A leucine at the start of a helix is the landmark of this site, with binder side chains gathered around it. It belongs to the target, a polymerase nucleotidyl transferase domain-containing protein from Planctomycetota. Every structure here is computed rather than measured, and every gain, loss or tie in binding is likewise an estimate.

The target sequence is: MALVCRDAIRAKYPTARIVLYGSYARGQAGPESDLDLLVLLDEDVTPEKKRIIRDMLYDIGLAEDFVISVIIRSVEKWNSPISQAMLLYRIIQQEGIQVA

The starting binder, an 88-residue minibinder, is: MKTEEELREEFIEVIQELNDQLLIRLEKERESEEGDFTDHEYIAQMAYWDEEMFSIFDEAEEPGDPESYEEALEVLRALLAVLERLNQ

Folding the sequences together gives this model.
């Protein structure tokens, strides 16, 4: 399922990196757990690009019967000092699994 | 006295301290609760907190002057004092 999301996103953004985090990454997902994804783009993240990716993931979630929660950031912003100070950055550094 | 850049660096340091204190609170809440609901709420609370911190940062960055950063720092340090007290 995470591989399906990765392949869909990479069809339009070939260098995108997808990181799984949250309960699915810990192996502790329950029936109502969201699939939590971080998507990193090698380009600026615009509202249009966010919409495109969210629409893709929404469609996949409907087809696979999953709720997909996504955070979309550029690699540049993700590596910024302010982003590295945030709580979600710490969680993703601790438990995140890059979807190869 | 302080430059915009010095205040921005201080802002980031205070955010890190706030997040250290908040993480202590969130871990205690997760450990005191049983079942899967605590994990969902835990992630949601962190996401909500991060959005608030980004909002405060962006509002200081938009004008980019020392006064805006100093005002944001006053808010953050007050929050930090509250969290530190709650964790004691």
């Amino acid at each position: 399922m995470a591989l399906v999301c990765r392949d869909a996103i990479r069809a339009k953004y070939p260098t995108a990196r997808i990181v799984l985090y949250g309960s699915y990454a810990r192996g502790q997902a329950g029936p109502e757990s969201d699939l939590d994804l971080l998507v990193l783009l090698d380009e600026d993240v615009t509202p249009e690009k966010k919409r495109i990716i969210r629409d893709m993931l929404y469609d996949i979630g409907l087809a696979e019967d999953f709720v997909i929660s996504v955070i979309i950031r550029s690699v540049e912003k993700w590596n910024s000092p302010i982003s590295q100070a945030m709580l979600l950055y710490r969680i993703i550094q601790q438990e995140g699994i890059q979807v190869a | 006295m302080k430059t915009e850049e010095e205040l921005r660096e201080e802002f980031i340091e205070v955010i890190q301290e706030l997040n250290d204190q908040l993480l202590i609170r969130l871990e205690k809440e997760r450990e005191s609760e049983e079942g899967d609901f605590t994990d969902h709420e835990y992630i949601a609370q962190m996401a909500y907190w991060d959005e608030e911190m980004f909002s405060i940062f962006d509002e200081a960055e938009e004008p980019g002057d020392p006064e805006s950063y100093e005002e944001a720092l006053e808010v953050l340090r007050a929050l930090l004092a509250v969290l530190e007290r709650l964790n004691q």

That leucine is the target's Leu87, in a mostly hydrophobic stretch running from Pro81 to Ile91. The binder lays its first two helices against this stretch, and the second also reaches a more polar area around the target's Arg26, Asp34 and Asp36. Each trial makes replacements in the binder, starting from the running best.

The first trial changes leucine 22 to isoleucine, tryptophan 49 to arginine and phenylalanine 57 to glutamate. Predicted binding strength is far lower than for the starting design. Originally, Leu22 and Trp49 rest on the target's Leu87, and Phe57 on its Ile82. The variant has no reliable pose, but putting charges against hydrophobic side chains is a plausible cause.

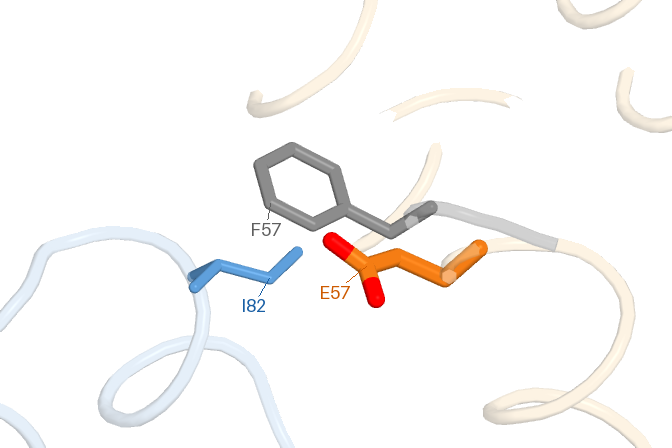
Phenylalanine 57 to glutamate near the target's Ile82, overlaid on the earlier pose, with the old side chain gray, the new one orange and target residues blue. Throughout, dashed lines are the polar contacts of just the one model drawn; some don't hold up in repeat predictions, and the text doesn't count them.

Following isoleucine 12 to leucine, glutamine 16 to lysine and phenylalanine 54 to serine, modelled binding is reduced. Ile12 had covered the target's Pro81 and Ile82, Gln16 its Ala85, and Phe54 its Lys77, Ser83 and Met86. The variant cannot be placed with confidence. Serine may be too small and polar to cover Met86, though the other replacements could share the blame.

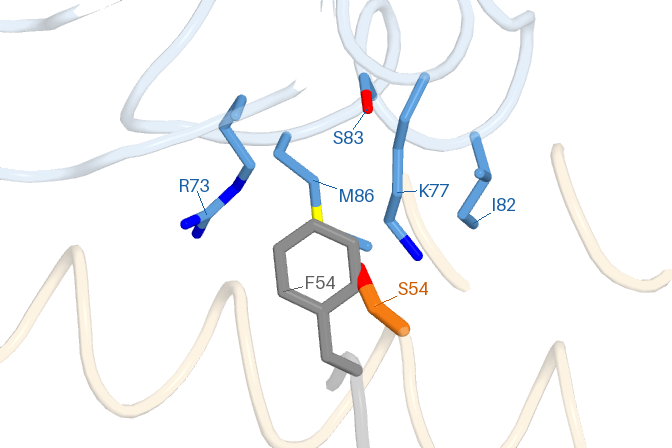
Phenylalanine 54 to serine, with the target's Lys77, Ser83 and Met86.

Calculations indicate that asparagine 19 to serine, in the first helix, favors complex formation. Like asparagine, serine hydrogen bonds to the backbone of the target's Ala85 and touches Leu87, while the binder's Trp49 loses its Leu87 contact. The contacts don't explain the gain, although a smaller polar group may fit more easily. Ser19 is carried forward.

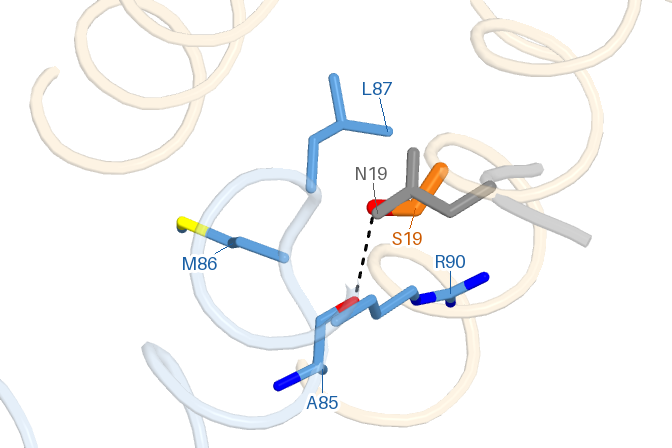
Asparagine 19 to serine, with the target's Ala85, Met86 and Leu87.

In silico, changing isoleucine 43 to arginine makes affinity decline sharply relative to the running best. Isoleucine, in the second helix, lies against the target's Tyr21 and Asp36. Arginine gives up Tyr21 for salt bridges to Asp34 and Asp36 and a hydrogen bond to Ser69. That looks attractive, but charged groups are costly to strip of water, and the new bonds may not repay that cost and the lost packing.

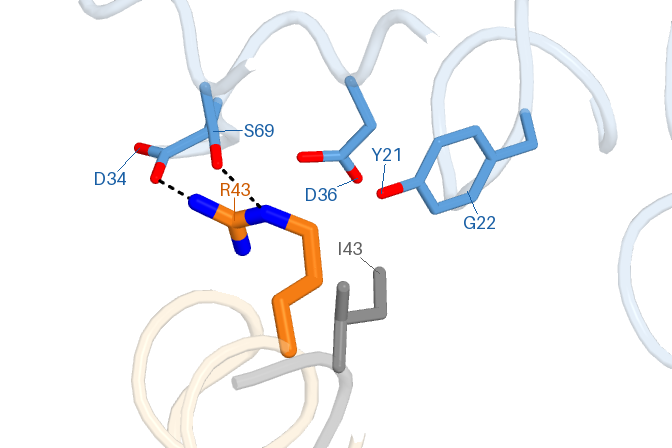
Isoleucine 43 to arginine, with the target's Tyr21, Asp34, Asp36 and Ser69.

Methionine 46 to leucine with valine 75 to alanine likely disfavors complex formation. Leucine keeps methionine's contacts with the target's Leu87 and Ile91, and position 75, in the third helix, has no lasting target contact either way. However, the binder's Asp50 lets go of Leu87 and pairs with the target's Arg73, while Ser19 picks up a bond to the Leu87 backbone. Branched leucine may be disturbing a spot that flexible methionine accommodates.

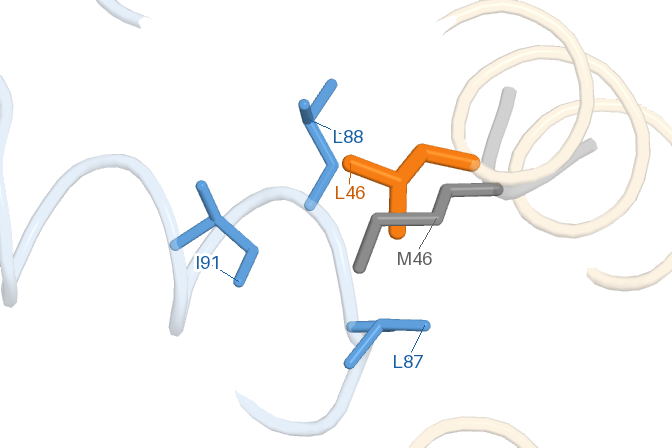
Methionine 46 to leucine, with the target's Leu87, Leu88 and Ile91.

Next come aspartate 50 to methionine, phenylalanine 54 to asparagine and phenylalanine 57 to isoleucine. Computed binding is much weaker than for the running best, and no trustworthy pose emerges. Asp50 had hydrogen bonded to the backbone of the target's Leu87 and Leu88. Backbone NH groups at the start of a helix lack partners within it, so a carboxylate suits them as methionine cannot. Losing the rings over the target's Met86 and Ile82 may add to the damage.

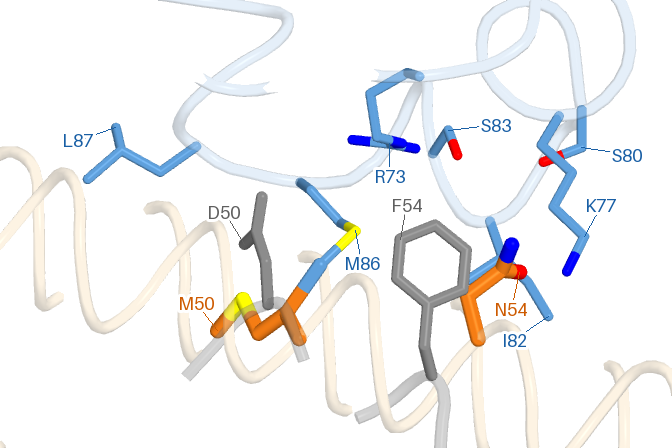
Phenylalanine 54 to asparagine and aspartate 50 to methionine, with the target's Lys77, Ile82, Met86 and Leu87.

After alanine 47 to isoleucine, predicted binding is greatly reduced. Alanine only grazes the target's Ile71 and Leu88, whereas isoleucine sits against Ile71. Elsewhere, the binder's Gln16 loses a backbone hydrogen bond with the target's Arg90, and Ser19 gains one to the Leu87 backbone. My inference is that the extra bulk shifts the binder instead of filling a gap.

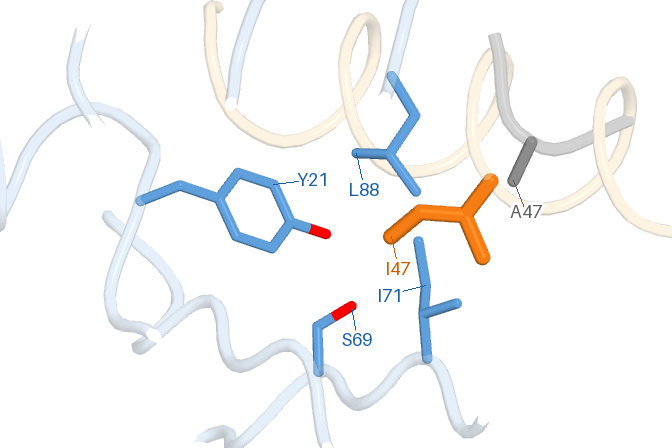
Alanine 47 to isoleucine, with the target's Ile71 and Leu88.

Glutamine 16 to leucine, leucine 22 to alanine and aspartate 50 to glutamate together strongly disfavor complex formation in the calculations. Leu16 touches the target's Ala85 but lacks the Arg90 bond, and Ala22 still reaches Leu87. Glu50 keeps the backbone bonds and adds a salt bridge to Arg73, but no longer packs against Leu87 and Leu88. The binder's Ile43 and Met46 also lose Tyr21 and Ile91 respectively. New contacts from its Leu26 and Arg30 apparently do not compensate.

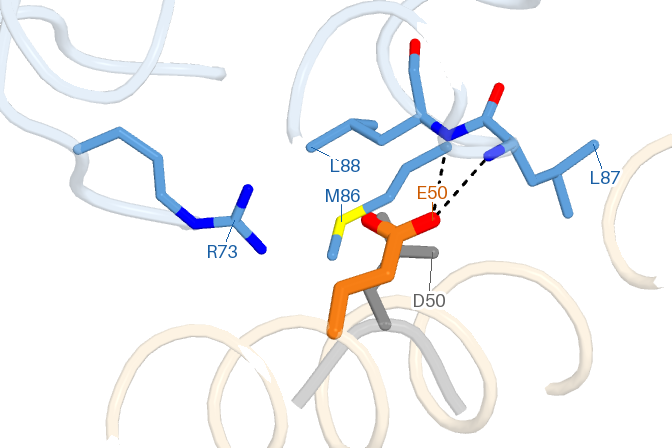
Aspartate 50 to glutamate, with the target's Arg73, Met86, Leu87 and Leu88.

With phenylalanine 11 to isoleucine, isoleucine 12 to phenylalanine and phenylalanine 57 to lysine, in silico affinity falls far below the running best. All the original side chains close around the target's Ile82. There is no dependable pose to inspect, but reshaping this hydrophobic cluster while adding a charge probably spoils the fit.

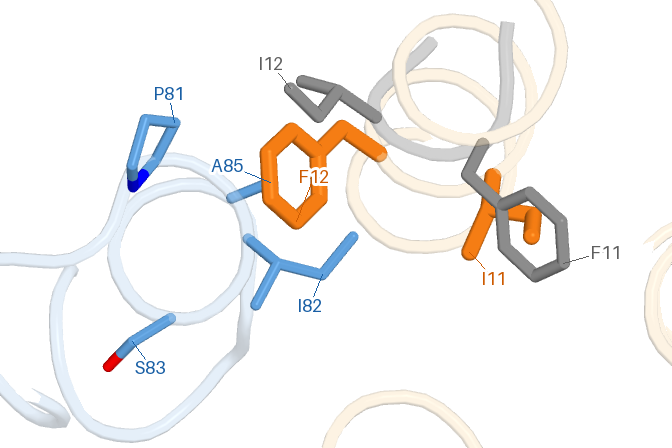
Isoleucine 12 to phenylalanine and phenylalanine 11 to isoleucine, overlaid on the earlier pose near the target's Pro81 and Ile82.

Isoleucine 12 to leucine, glutamate 51 to valine and phenylalanine 54 to tyrosine are predicted to disfavor complex formation heavily. The pose is again uncertain. Valine cannot keep Glu51's salt bridge to the target's Arg73, tyrosine brings a hydroxyl near Met86, and leucine changes the shape facing Pro81 and Ile82. These effects cannot be separated.

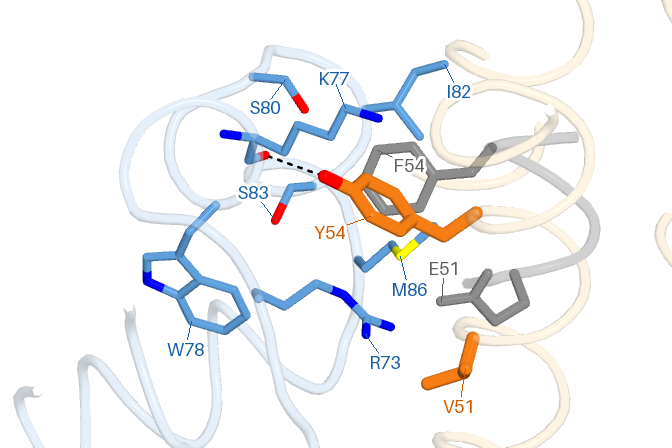
Phenylalanine 54 to tyrosine and glutamate 51 to valine, with the target's Arg73, Lys77 and Met86.

For alanine 47 to isoleucine with aspartate 50 to leucine, modelled binding strength seems far lower than for the running best. No convincing pose is found. Ile47 was already costly alone, and leucine's side chain cannot hydrogen bond to the backbone of the target's Leu87 and Leu88.

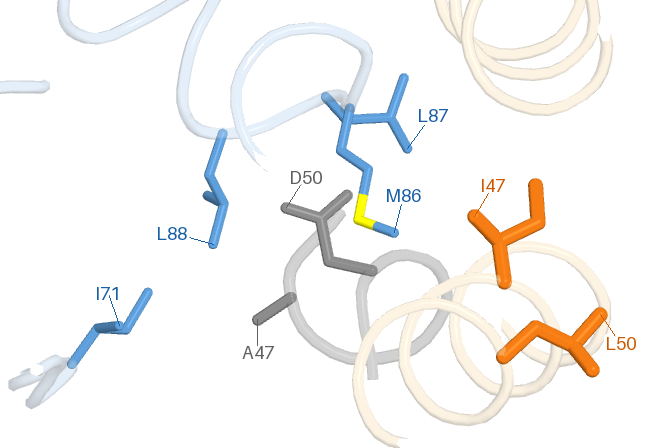
Aspartate 50 to leucine and alanine 47 to isoleucine, overlaid on the earlier pose with the target's Ile71, Leu87 and Leu88.

Following aspartate 39 to glutamate and phenylalanine 54 to leucine, computed binding is enhanced. The longer Glu39 keeps the salt bridge to the target's Arg26 and reaches the backbone of Ser23 with a hydrogen bond, though it remains near the like-charged Asp36. Leu54 gives up Lys77 and Ser83 but holds Met86, suggesting that a nonpolar side chain there need not be aromatic. Either could supply the gain, and both are kept.

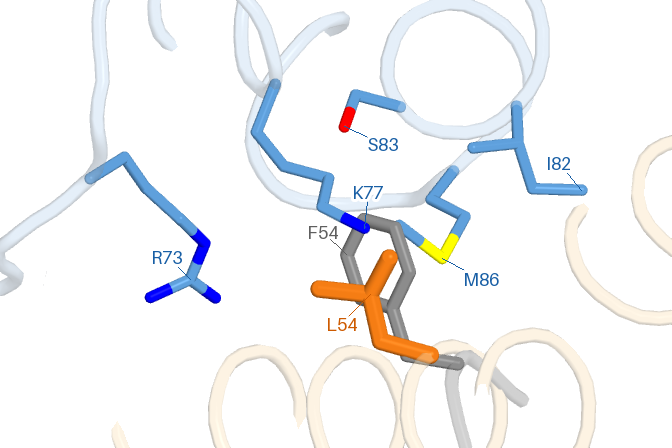
Phenylalanine 54 to leucine, with the target's Lys77, Ser83 and Met86.

Calculations indicate that phenylalanine 57 to tyrosine with valine 82 to alanine is roughly neutral toward complex formation. Tyrosine covers the target's Ile82 as phenylalanine does, presumably because the ring survives. The binder's own position 82, in the third helix, makes no stable target contact before or after. Neither replacement is kept.

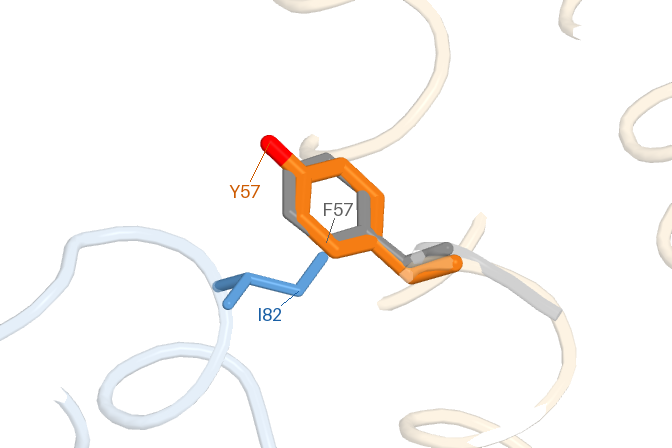
Phenylalanine 57 to tyrosine, with the target's Ile82.

With glutamate 9 to asparagine, isoleucine 15 to valine and histidine 40 to arginine, in silico affinity improves over the running best. Arg40 turns histidine's hydrogen bond with the target's Asp34 into a salt bridge. Val15 keeps Ile82 and Ala85 but drops Met86, and the binder's Phe11 and Leu54 gain contact with Ile82. Position 9 has no steady partner on the target. Charge pairing or snugger packing could explain the result, and all three replacements go forward.

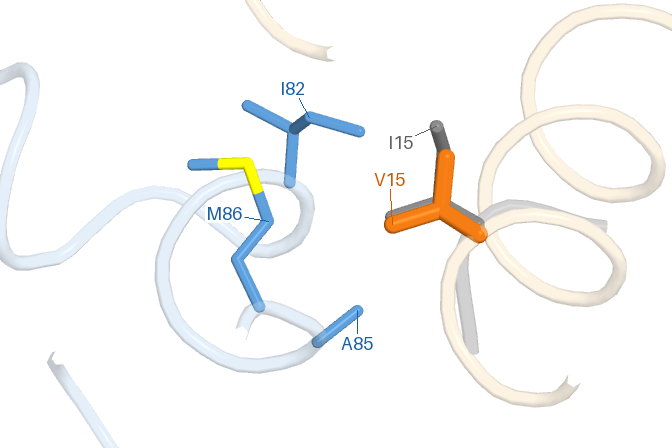
Isoleucine 15 to valine, with the target's Ile82, Ala85 and Met86.

Isoleucine 43 to arginine, methionine 46 to threonine and phenylalanine 57 to tyrosine likely disfavor complex formation by a wide margin. Arg43 again trades the target's Tyr21 for salt bridges to Asp34 and Asp36. Tyr57 stays on Ile82, but the shorter Thr46 misses Leu88, which the binder's Asp50 also stops packing against. Given its earlier showing alone, Arg43 is the main suspect.

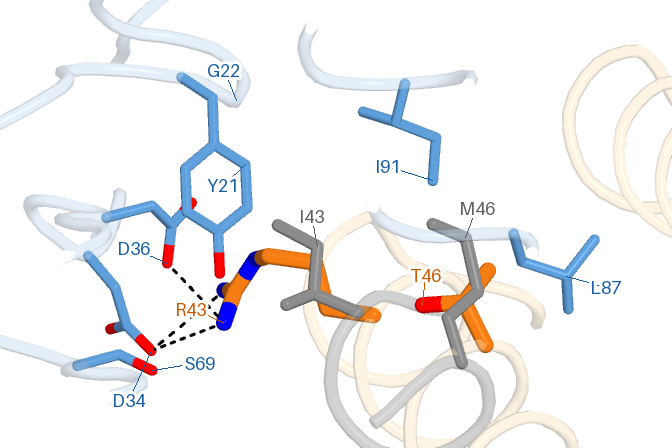
Isoleucine 43 to arginine and methionine 46 to threonine, with the target's Tyr21, Asp34, Asp36, Leu87 and Ile91.

For glutamine 16 to arginine with aspartate 20 to asparagine, predicted binding strength seems about level with the running best. Arg16 retains the Ala85 contact and the backbone bond with the target's Arg90, while bringing positive charge near it. Asn20 replaces a salt bridge to Arg90 with a hydrogen bond, and the binder's Leu23 gains contact with Leu87. Small effects may cancel, and the running best stands.

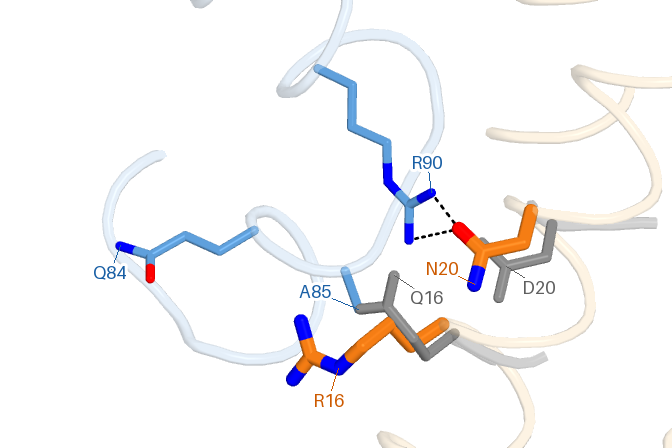
Glutamine 16 to arginine and aspartate 20 to asparagine, with the target's Ala85 and Arg90.

The best design overall carries Asn9, Val15, Ser19, Glu39, Arg40 and Leu54. It is predicted to bind far better than the start, with a confidently modelled interface.

Its sequence is: MKTEEELRNEFIEVVQELSDQLLIRLEKERESEEGDFTEREYIAQMAYWDEEMLSIFDEAEEPGDPESYEEALEVLRALLAVLERLNQ

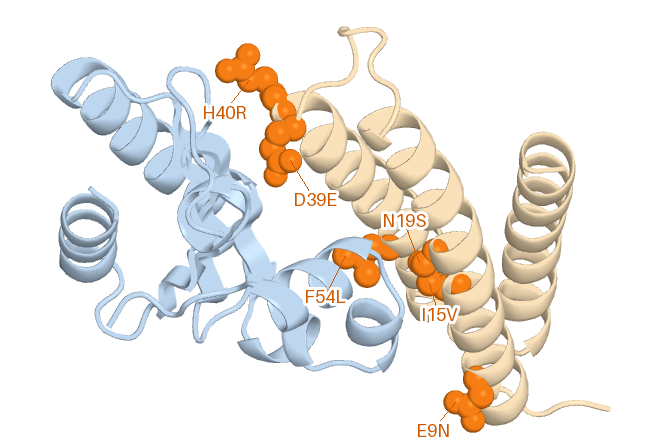
The final complex, with the target pale blue, the binder pale orange and side chains that differ from the start as orange spheres.

The predictions favor a binder that wraps the target's Ile82, Met86 and Leu87 in well-fitted nonpolar side chains: Phe11, Ile12, Val15 and a ring at 57 around Ile82, Met53 and Leu54 on Met86, and Leu22 and Met46 on Leu87. Within that patch, they favor a small serine at 19 and an aspartate at 50 to bond to the target's backbone. Around it, the preferred design pairs its Glu39 with Arg26, Arg40 with Asp34, Glu51 with Arg73 and Asp58 with Lys77, while the charge pairing between its Asp20 and Arg90 appears negotiable.

The clearest things to avoid, each tested alone, are arginine in place of Ile43 on the target's Tyr21 and a bulky isoleucine in place of Ala47. Combined replacements also argue, less firmly, against charge at 57, polar groups at 54 and nonpolar side chains at 50. In these models, an added salt bridge or contact seems to help only when the existing packing survives it.